The target was a DRBM domain-containing protein from Weeksellaceae, possibly a single domain of it: MVADIEQLKQTIQAKGFRVEHYESPMQFNIIVQTKTGDHCFGEIFTGCNVNERIIIKNRACEKLKELIKQN

The starting binder was a nanobody, numbered sequentially along its chain: QVQLQESGGGLVQAGGSLRLSCAASRSLSSAKSTNWYRQPPGMQRELVATISRDGRTIYADSVKGRFTISRDRARNTVYLQMNSLKPEDTGVYYCNALYPSSYPYGYYVYWGQGTQVTVSS

Folding the sequences together gives this model.
Amino acid sequence: MVADIEQLKQTIQAKGFRVEHYESPMQFNIIVQTKTGDHCFGEIFTGCNVNERIIIKNRACEKLKELIKQN
Amino acid sequence: QVQLQESGGGLVQAGGSLRLSCAASRSLSSAKSTNWYRQPPGMQRELVATISRDGRTIYADSVKGRFTISRDRARNTVYLQMNSLKPEDTGVYYCNALYPSSYPYGYYVYWGQGTQVTVSS
Repeated sequence: MVADIEQLKQTIQAKGFRVEHYESPMQFNIIVQTKTGDHCFGEIFTGCNVNERIIIKNRACEKLKELIKQN
Repeated sequence: QVQLQESGGGLVQAGGSLRLSCAASRSLSSAKSTNWYRQPPGMQRELVATISRDGRTIYADSVKGRFTISRDRARNTVYLQMNSLKPEDTGVYYCNALYPSSYPYGYYVYWGQGTQVTVSS
């Protein structure tokens, strides 16, 4: 599944949360500032190949969708 | 609530060294990772170094061979040893730590307040 990160970020921001997006060769992480604290979705790439990075990004997007449903 | 406090920043000449510390109020042994970021003037924060729970380390290409992240479990502190400093290393250095969370299956992130590093030519 190819995640639409920018659409998810826009949806989260529309709900009043602040979002930081960290993406580089070292990491893919989305940090969402909520009333219960700052939550990080993603991974720092320790020994990850290209396919594992895609899986990490897709998993992070699925968890962000769960955050949206619960808020 | 976890508090992280950076220390050890300052003004240093190019070629010099500094050692940053990040002391945590919650055990870093339970953290998934403890990380150093830096924010150069006018830029967004960038990841510099990480140490995972199992002790694996990763560095940004720009600091490999010059910076070393390490952990002292007894002191509950993570360090960043910075050698052969360059003016482009100038910025505010932040530590953070990621702790397990059930909400919604992500990690809690706690940031320190930052420590200034200025490298003069």

All structures and outcomes described here were predicted by computation, not measured.

The first candidate carried Y to R at position 105 and Y to Q at position 107, both in CDR3. Y105 had rested against target K63, and Y107 had shared a backbone hydrogen bond with target C40. Predicted binding dropped sharply, and the starting design remained the running best. No reliable complex emerged; flexible polar chains may have been poor substitutes for aromatic rings.

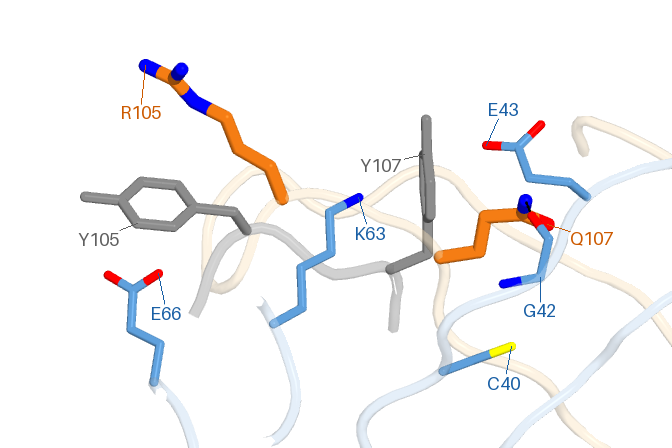
Y to R at position 105 and Y to Q at position 107 (old side chains gray, new orange), with target C40, E43 and K63 (blue). Throughout, dashed lines are the polar contacts of just the one model drawn; the text follows the consensus of the predictions, so the two can differ.

The second candidate combined K to N at position 32 (CDR1), S to A at position 52 (CDR2), and G to Y at position 106 and Y to W at position 108 (CDR3). K32 had formed a salt bridge with target E43, S52 had lacked a stable partner, G106 had grazed target C40 and F41, and Y108 had lain against target H39. On this prediction, the mutations would make binding stronger, and all were carried forward.

Y106 packed against target H39 and F41 and hydrogen-bonded to H39, plausibly covering surface that glycine had left bare. N32 hydrogen-bonded to target E43, A52 brushed target T46, and W108 stayed on target H39. Elsewhere, binder N35 and Y103 reached target I44 and K63, respectively, and Y105 gained a backbone bond with target G42. No single mutation could be credited.

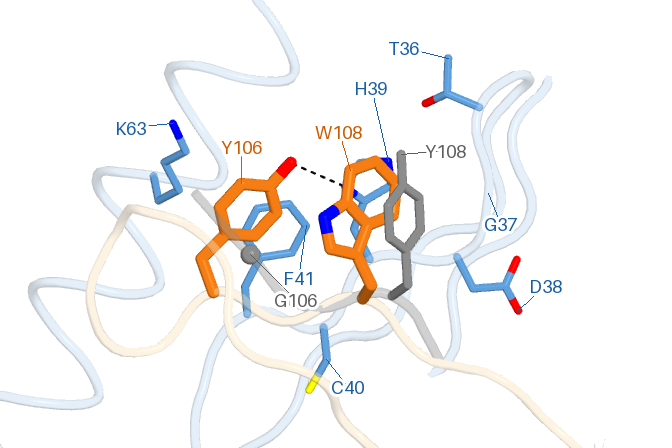
Y to W at position 108 and G to Y at position 106, with target H39, C40 and F41.

Next came T to I at position 50 and R to E at position 56 in CDR2, with L to G at position 98 and Y to S at position 106 in CDR3. The old residues had contacted target I44, T46, C40 and the H39/F41 pair, respectively. Set against the running best, the variant was far inferior in predicted binding. It could not be placed with confidence, perhaps owing to lost CDR3 bulk or the charge reversal.

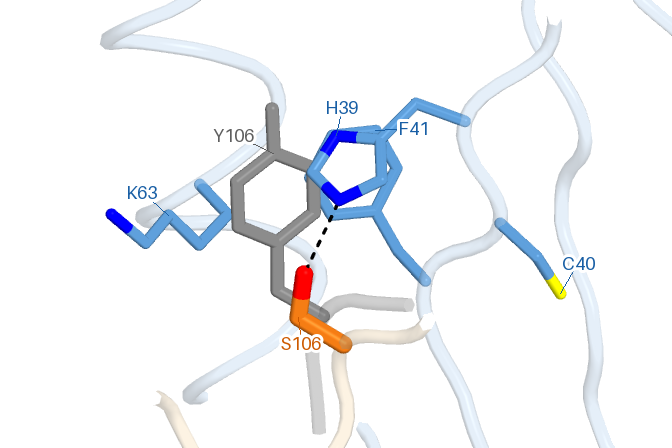
Y to S at position 106, with target H39 and F41.

The fourth candidate carried T to I at position 50, Y to I at position 105, Y to H at position 107 and V to T at position 109. T50 had touched target I44. The three CDR3 residues had made backbone bonds with target G42, C40 and D38, while also contacting target I31, E43, I56 and R59. Together, the mutations severely compromised modelled affinity. The binding mode was unresolved, suggesting that backbone pairing might depend on side-chain packing.

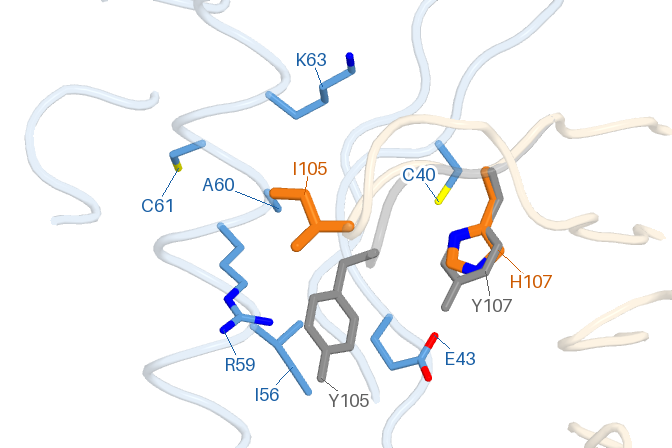
Y to H at position 107 and Y to I at position 105, overlaid on the earlier pose with target C40, E43 and I56.

The fifth candidate had Y to F at both positions 105 and 107. Y105 had packed against target E43, I56 and R59, and Y107 had contacted target C40 and hydrogen-bonded to E43. Computed binding dropped. Both backbone bonds survived, but F107 lacked the bond to target E43, F105 left target R59, and V109 left target I31. Since only hydroxyl groups were removed, at least one probably helped on this partly charged surface.

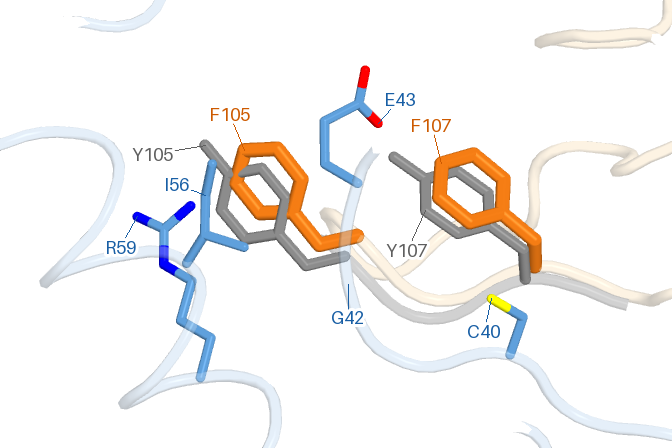
Y to F at positions 105 and 107, with target E43, I56 and R59.

The sixth candidate paired L to I at position 98 with Y to P at position 107. Both old residues had touched target C40, with Y107 also bonding to its backbone. The pair was predicted to make binding much weaker. No dependable arrangement was found. Proline lacks an amide hydrogen and may have disrupted pairing with the target strand.

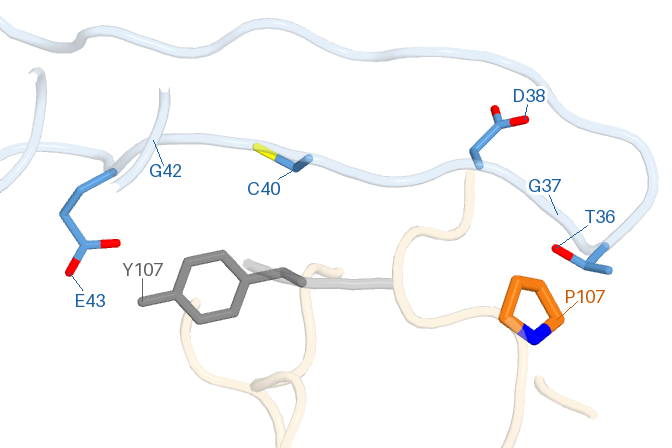
Y to P at position 107, overlaid on the earlier pose with target C40, G42 and E43.

R to S at position 56 was then tried with V to Q at position 109. R56 had leaned on target T46, and V109 had sat among target I31, D38 and C40. Modelled binding was far inferior to that of the running best. The new contacts were uncertain, although a longer, polar glutamine might have fitted poorly in valine's partly hydrophobic site.

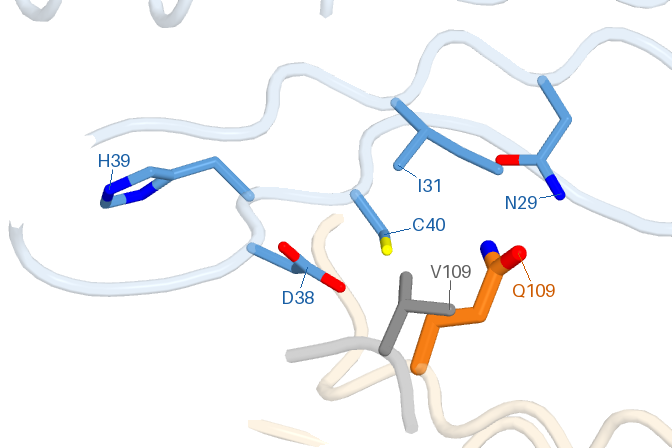
V to Q at position 109, with target I31, D38 and C40.

The eighth candidate combined S to Y at position 33 in CDR1, R to Y at position 56, Y to F at position 106 and Y to V at position 107. S33 had skimmed target I44, R56 had touched target T46, and the tyrosines had hydrogen-bonded to target H39 and E43. Expected affinity was badly compromised. No trustworthy complex resulted; removal of both hydroxyls was one possible cause.

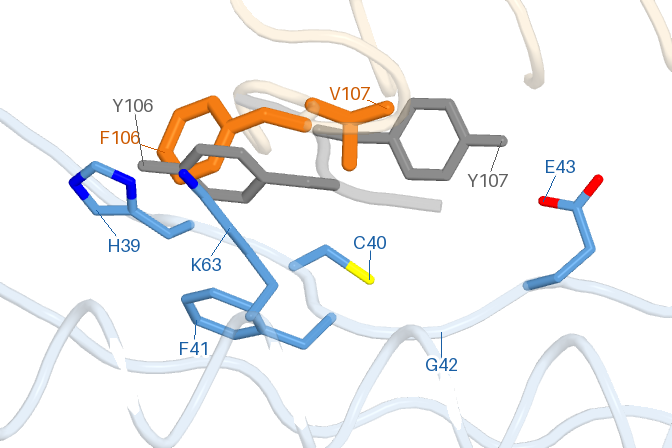
Y to F at position 106 and Y to V at position 107, overlaid on the earlier pose with target H39, F41 and E43.

The ninth candidate carried L to F at position 98 and Y to P at position 106, replacing residues that had contacted target C40 and the H39/F41 pair, respectively. Predicted binding fell steeply. The binder's placement was unclear. Phenylalanine may have crowded the target strand, or proline may have distorted CDR3.

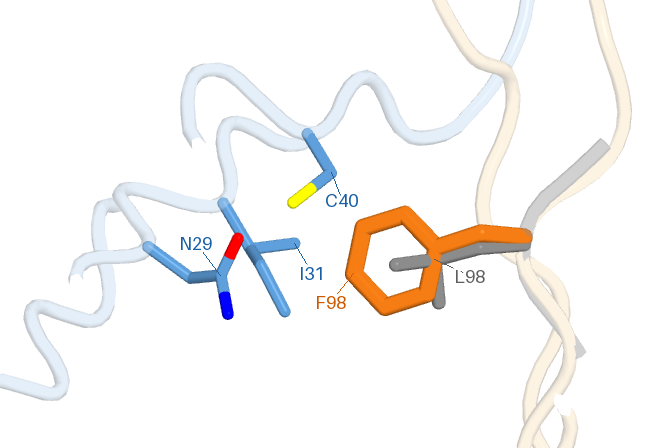
L to F at position 98, overlaid on the earlier pose with target N29, I31 and C40.

The tenth candidate joined N to Y at position 35 in CDR1 with Y to I at position 105. N35 had rested on target I44, and Y105 on target E43, I56 and R59. On this prediction, binding would be much weaker. With no credible complex to inspect, crowding at position 35 and loss of the ring at 105 both remained possible explanations.

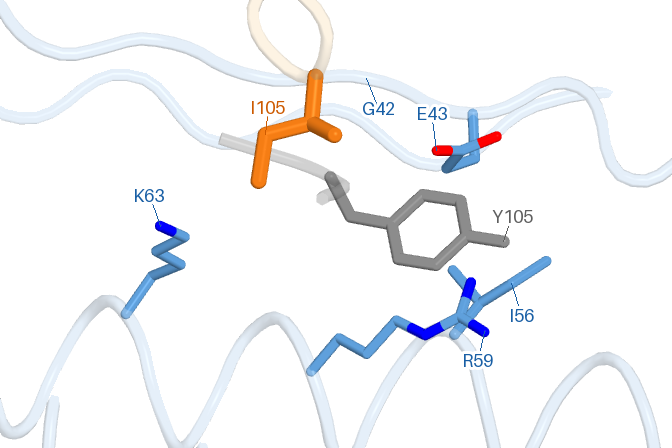
Y to I at position 105, with target G42, I56 and R59.

The next mutations were S to T at position 33, T to N at position 50, Y to G at position 103 and Y to K at position 106. S33 and T50 had bordered target I44, Y103 had touched target K63, and Y106 had covered target H39 and F41. Against the running best, computed binding proved far inferior. The interface could not be defined, possibly because CDR3 had lost aromatic packing and gained flexibility.

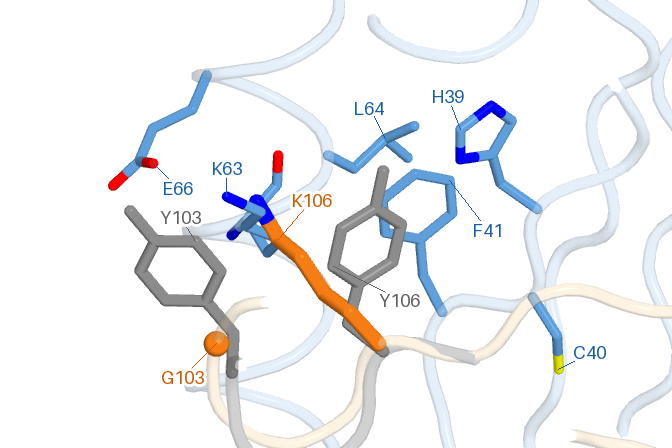
Y to K at position 106 and Y to G at position 103, overlaid on the earlier pose with target H39, F41 and K63.

The twelfth candidate carried S to F at position 33 and Y to R at position 107. S33 had lightly touched target I44, while Y107 had bonded to target C40 and E43. The mutations greatly compromised predicted affinity. No convincing complex appeared. Arginine could in principle have paired with target E43, but the lost ring or added CDR1 bulk may have mattered more.

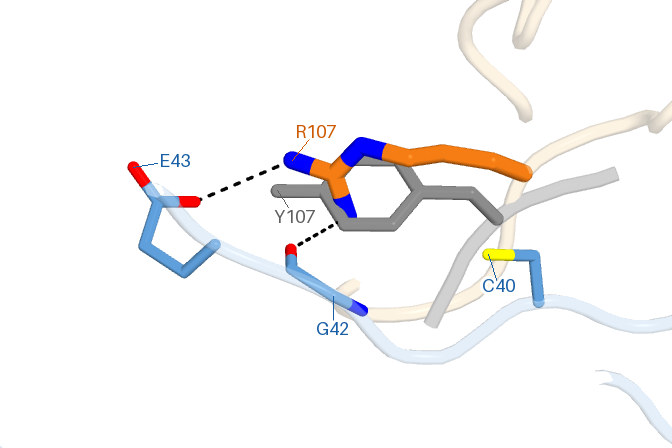
Y to R at position 107, with target C40, G42 and E43.

N to I at position 35 and T to Y at position 50 next replaced two residues that had packed against target I44. Modelled binding dropped heavily. The binder's orientation was left in doubt, and the space around target I44 may have suited only small side chains.

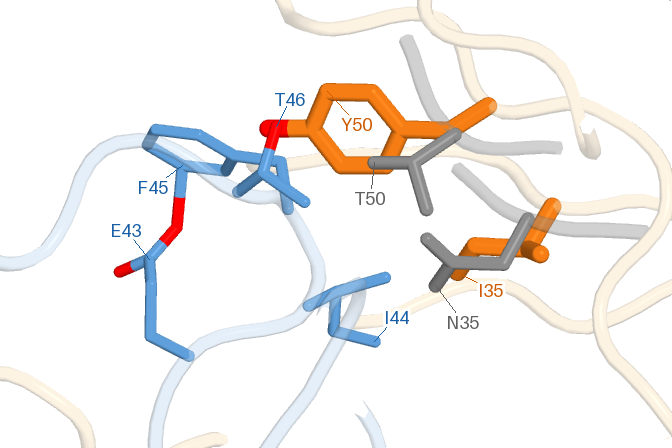
T to Y at position 50 and N to I at position 35, with target I44, F45 and T46.

The fourteenth candidate had A to V at position 52 and Y to F at position 106. A52 had grazed target T46, and Y106 had hydrogen-bonded to target H39. The pair was expected to make binding far weaker. F106 still packed against target H39 and F41 but lacked the hydrogen bond, and V52 had no lasting contact. Binder N35 and L47 lost target I44, although R56 gained a bond to target T46. Either the missing hydroxyl or the loosened packing could have contributed.

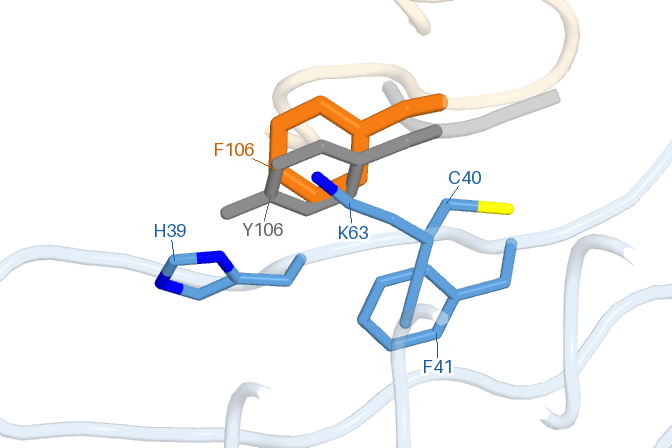
Y to F at position 106, with target H39 and F41.

The fifteenth candidate paired I to N at position 58 in CDR2 with W to L at position 108. I58 had contacted target M26 and T46, and W108 target H39. Set against the running best, its predicted binding was superior, and both mutations were kept. N58 packed against target M26 and F45, and binder T50 and A52 also reached F45. L108 still met target H39, so a ring seemed unnecessary there. Closer seating of CDR2 may have outweighed lost contacts with target T46, R59 and K63.

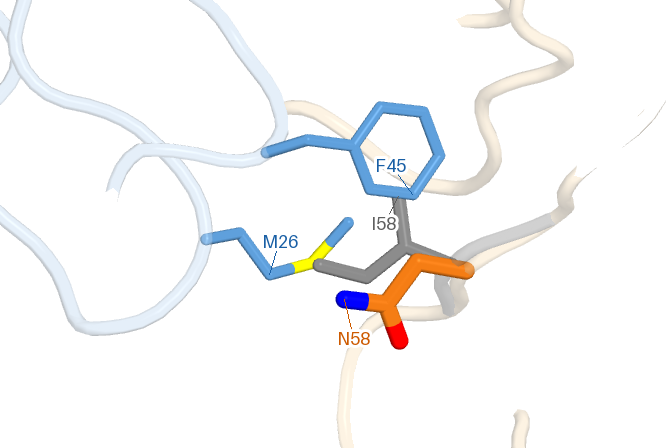
I to N at position 58, with target M26 and F45 and the old binder overlaid on the new pose.

The sixteenth candidate altered CDR3 with L to E at position 98, Y to E at position 103, L to Y at position 108 and V to A at position 109. L98 had brushed target C40 and I44, and Y103 target R59; L108 had packed against target H39, and V109 against target D38 and C40. Computed affinity was roughly conserved, and the running best stood. E103 formed a salt bridge with target K63 and E98 touched target I44, but Y108 lost steady contact and A109 only grazed target C40. Gains and losses apparently cancelled.

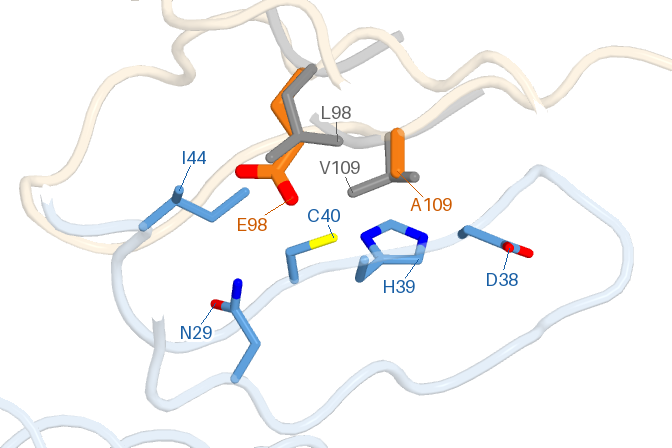
V to A at position 109 and L to E at position 98, with target D38, C40 and I44.

Next were A to V at position 52, Y to S at position 59, Y to D at position 106 and Y to F at position 107. The old side chains had touched target F45, M26 (lightly), the H39/F41 pair and E43, respectively. Predicted binding stayed about level, and nothing was carried forward. V52 and S59 made only marginal contacts, and F107 kept its backbone bond with target C40. D106 preserved both the packing and the hydrogen bond to target H39, suggesting that this bond mattered more than an aromatic ring.

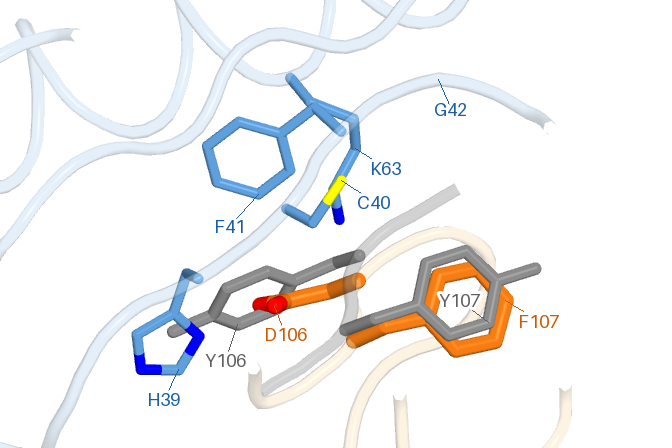
Y to D at position 106 and Y to F at position 107, with target H39, C40 and F41 and the old binder overlaid on the new pose.

The eighteenth candidate carried only Y to E at position 103 and V to A at position 109. Y103 had skimmed target R59, and V109 had contacted target D38 and C40. On this prediction, binding would be stronger, and the candidate became the running best. E103 formed a salt bridge with target K63, a plausible source of the gain, while A109 kept the backbone bond with target D38. Binder Q44 and N58 gained hydrogen bonds to the backbones of target H21 and F45, respectively. By comparison, the sixteenth candidate's additional mutations at positions 98 and 108 had apparently offset this pair's benefit.

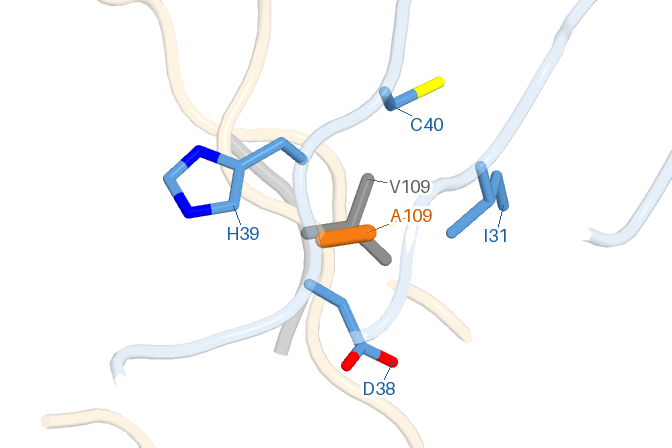
V to A at position 109, with target I31, D38 and C40.

The nineteenth candidate combined S to D at position 33, Y to L at position 105, L to M at position 108 and A to M at position 109. S33 had grazed target I44, Y105 had packed against target I56 and R59, L108 had brushed target D38 and H39, and A109 had bonded to target D38. Modelled affinity was severely compromised. L105 shifted to target E52, I55 and I56, and both methionines added packing. D33 bonded to the backbone of target I44 and F45 but lay near the similarly charged target E43, while framework Y37, Q44 and R45 lost contacts with target H21 and Y22. Repulsion and framework displacement may have outweighed the additions.

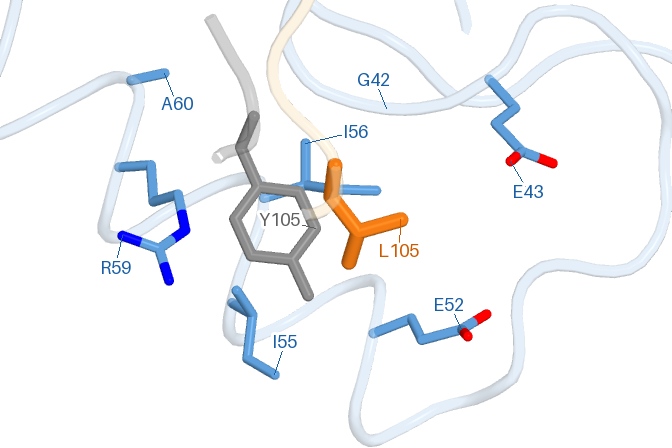
Y to L at position 105, with target E52, I55, I56 and R59.

The eighteenth candidate was the best overall, with predicted binding far above that of the start: QVQLQESGGGLVQAGGSLRLSCAASRSLSSANSTNWYRQPPGMQRELVATIARDGRTNYADSVKGRFTISRDRARNTVYLQMNSLKPEDTGVYYCNALYPSSEPYYYLAYWGQGTQVTVSS

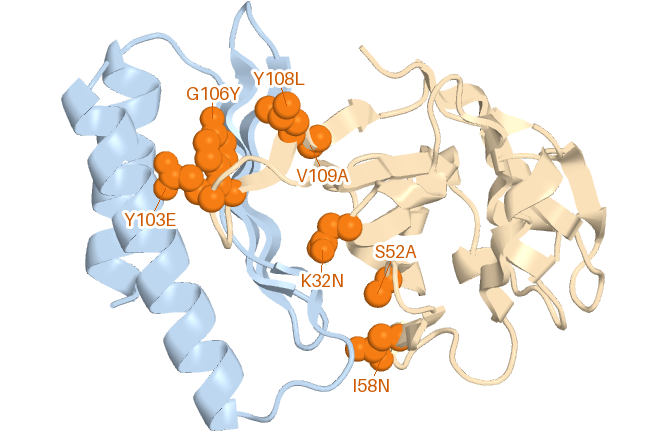
The whole final complex, with the target pale blue, the binder pale orange and side chains that differ from the start as orange spheres.

Overall, the predictions favored a CDR3 whose backbone at positions 105, 107 and 109 paired with target G42, C40 and D38. Tyrosine was preferred at 105, against target I56 and R59, and at 107, beside target E43, although F107 was tolerated in one combination. Position 106 suited a hydrogen-bond partner for target H39, 103 an acidic residue facing target K63, 109 a small nonpolar residue, and 98 and 108 leucine. Compact polar residues at 35, 50 and 58 fitted around target I44 to T46, while framework Y37, Q44, R45, L47 and W111 engaged target E20, H21, Y22, M26, Q27 and I31. The predictions disfavored proline at 106 or 107, bulky residues at 33, 35 or 50, an acidic residue at 33 near target E43, and polar or long side chains at 109. Because every candidate carried several mutations, these single-position preferences remained inferences.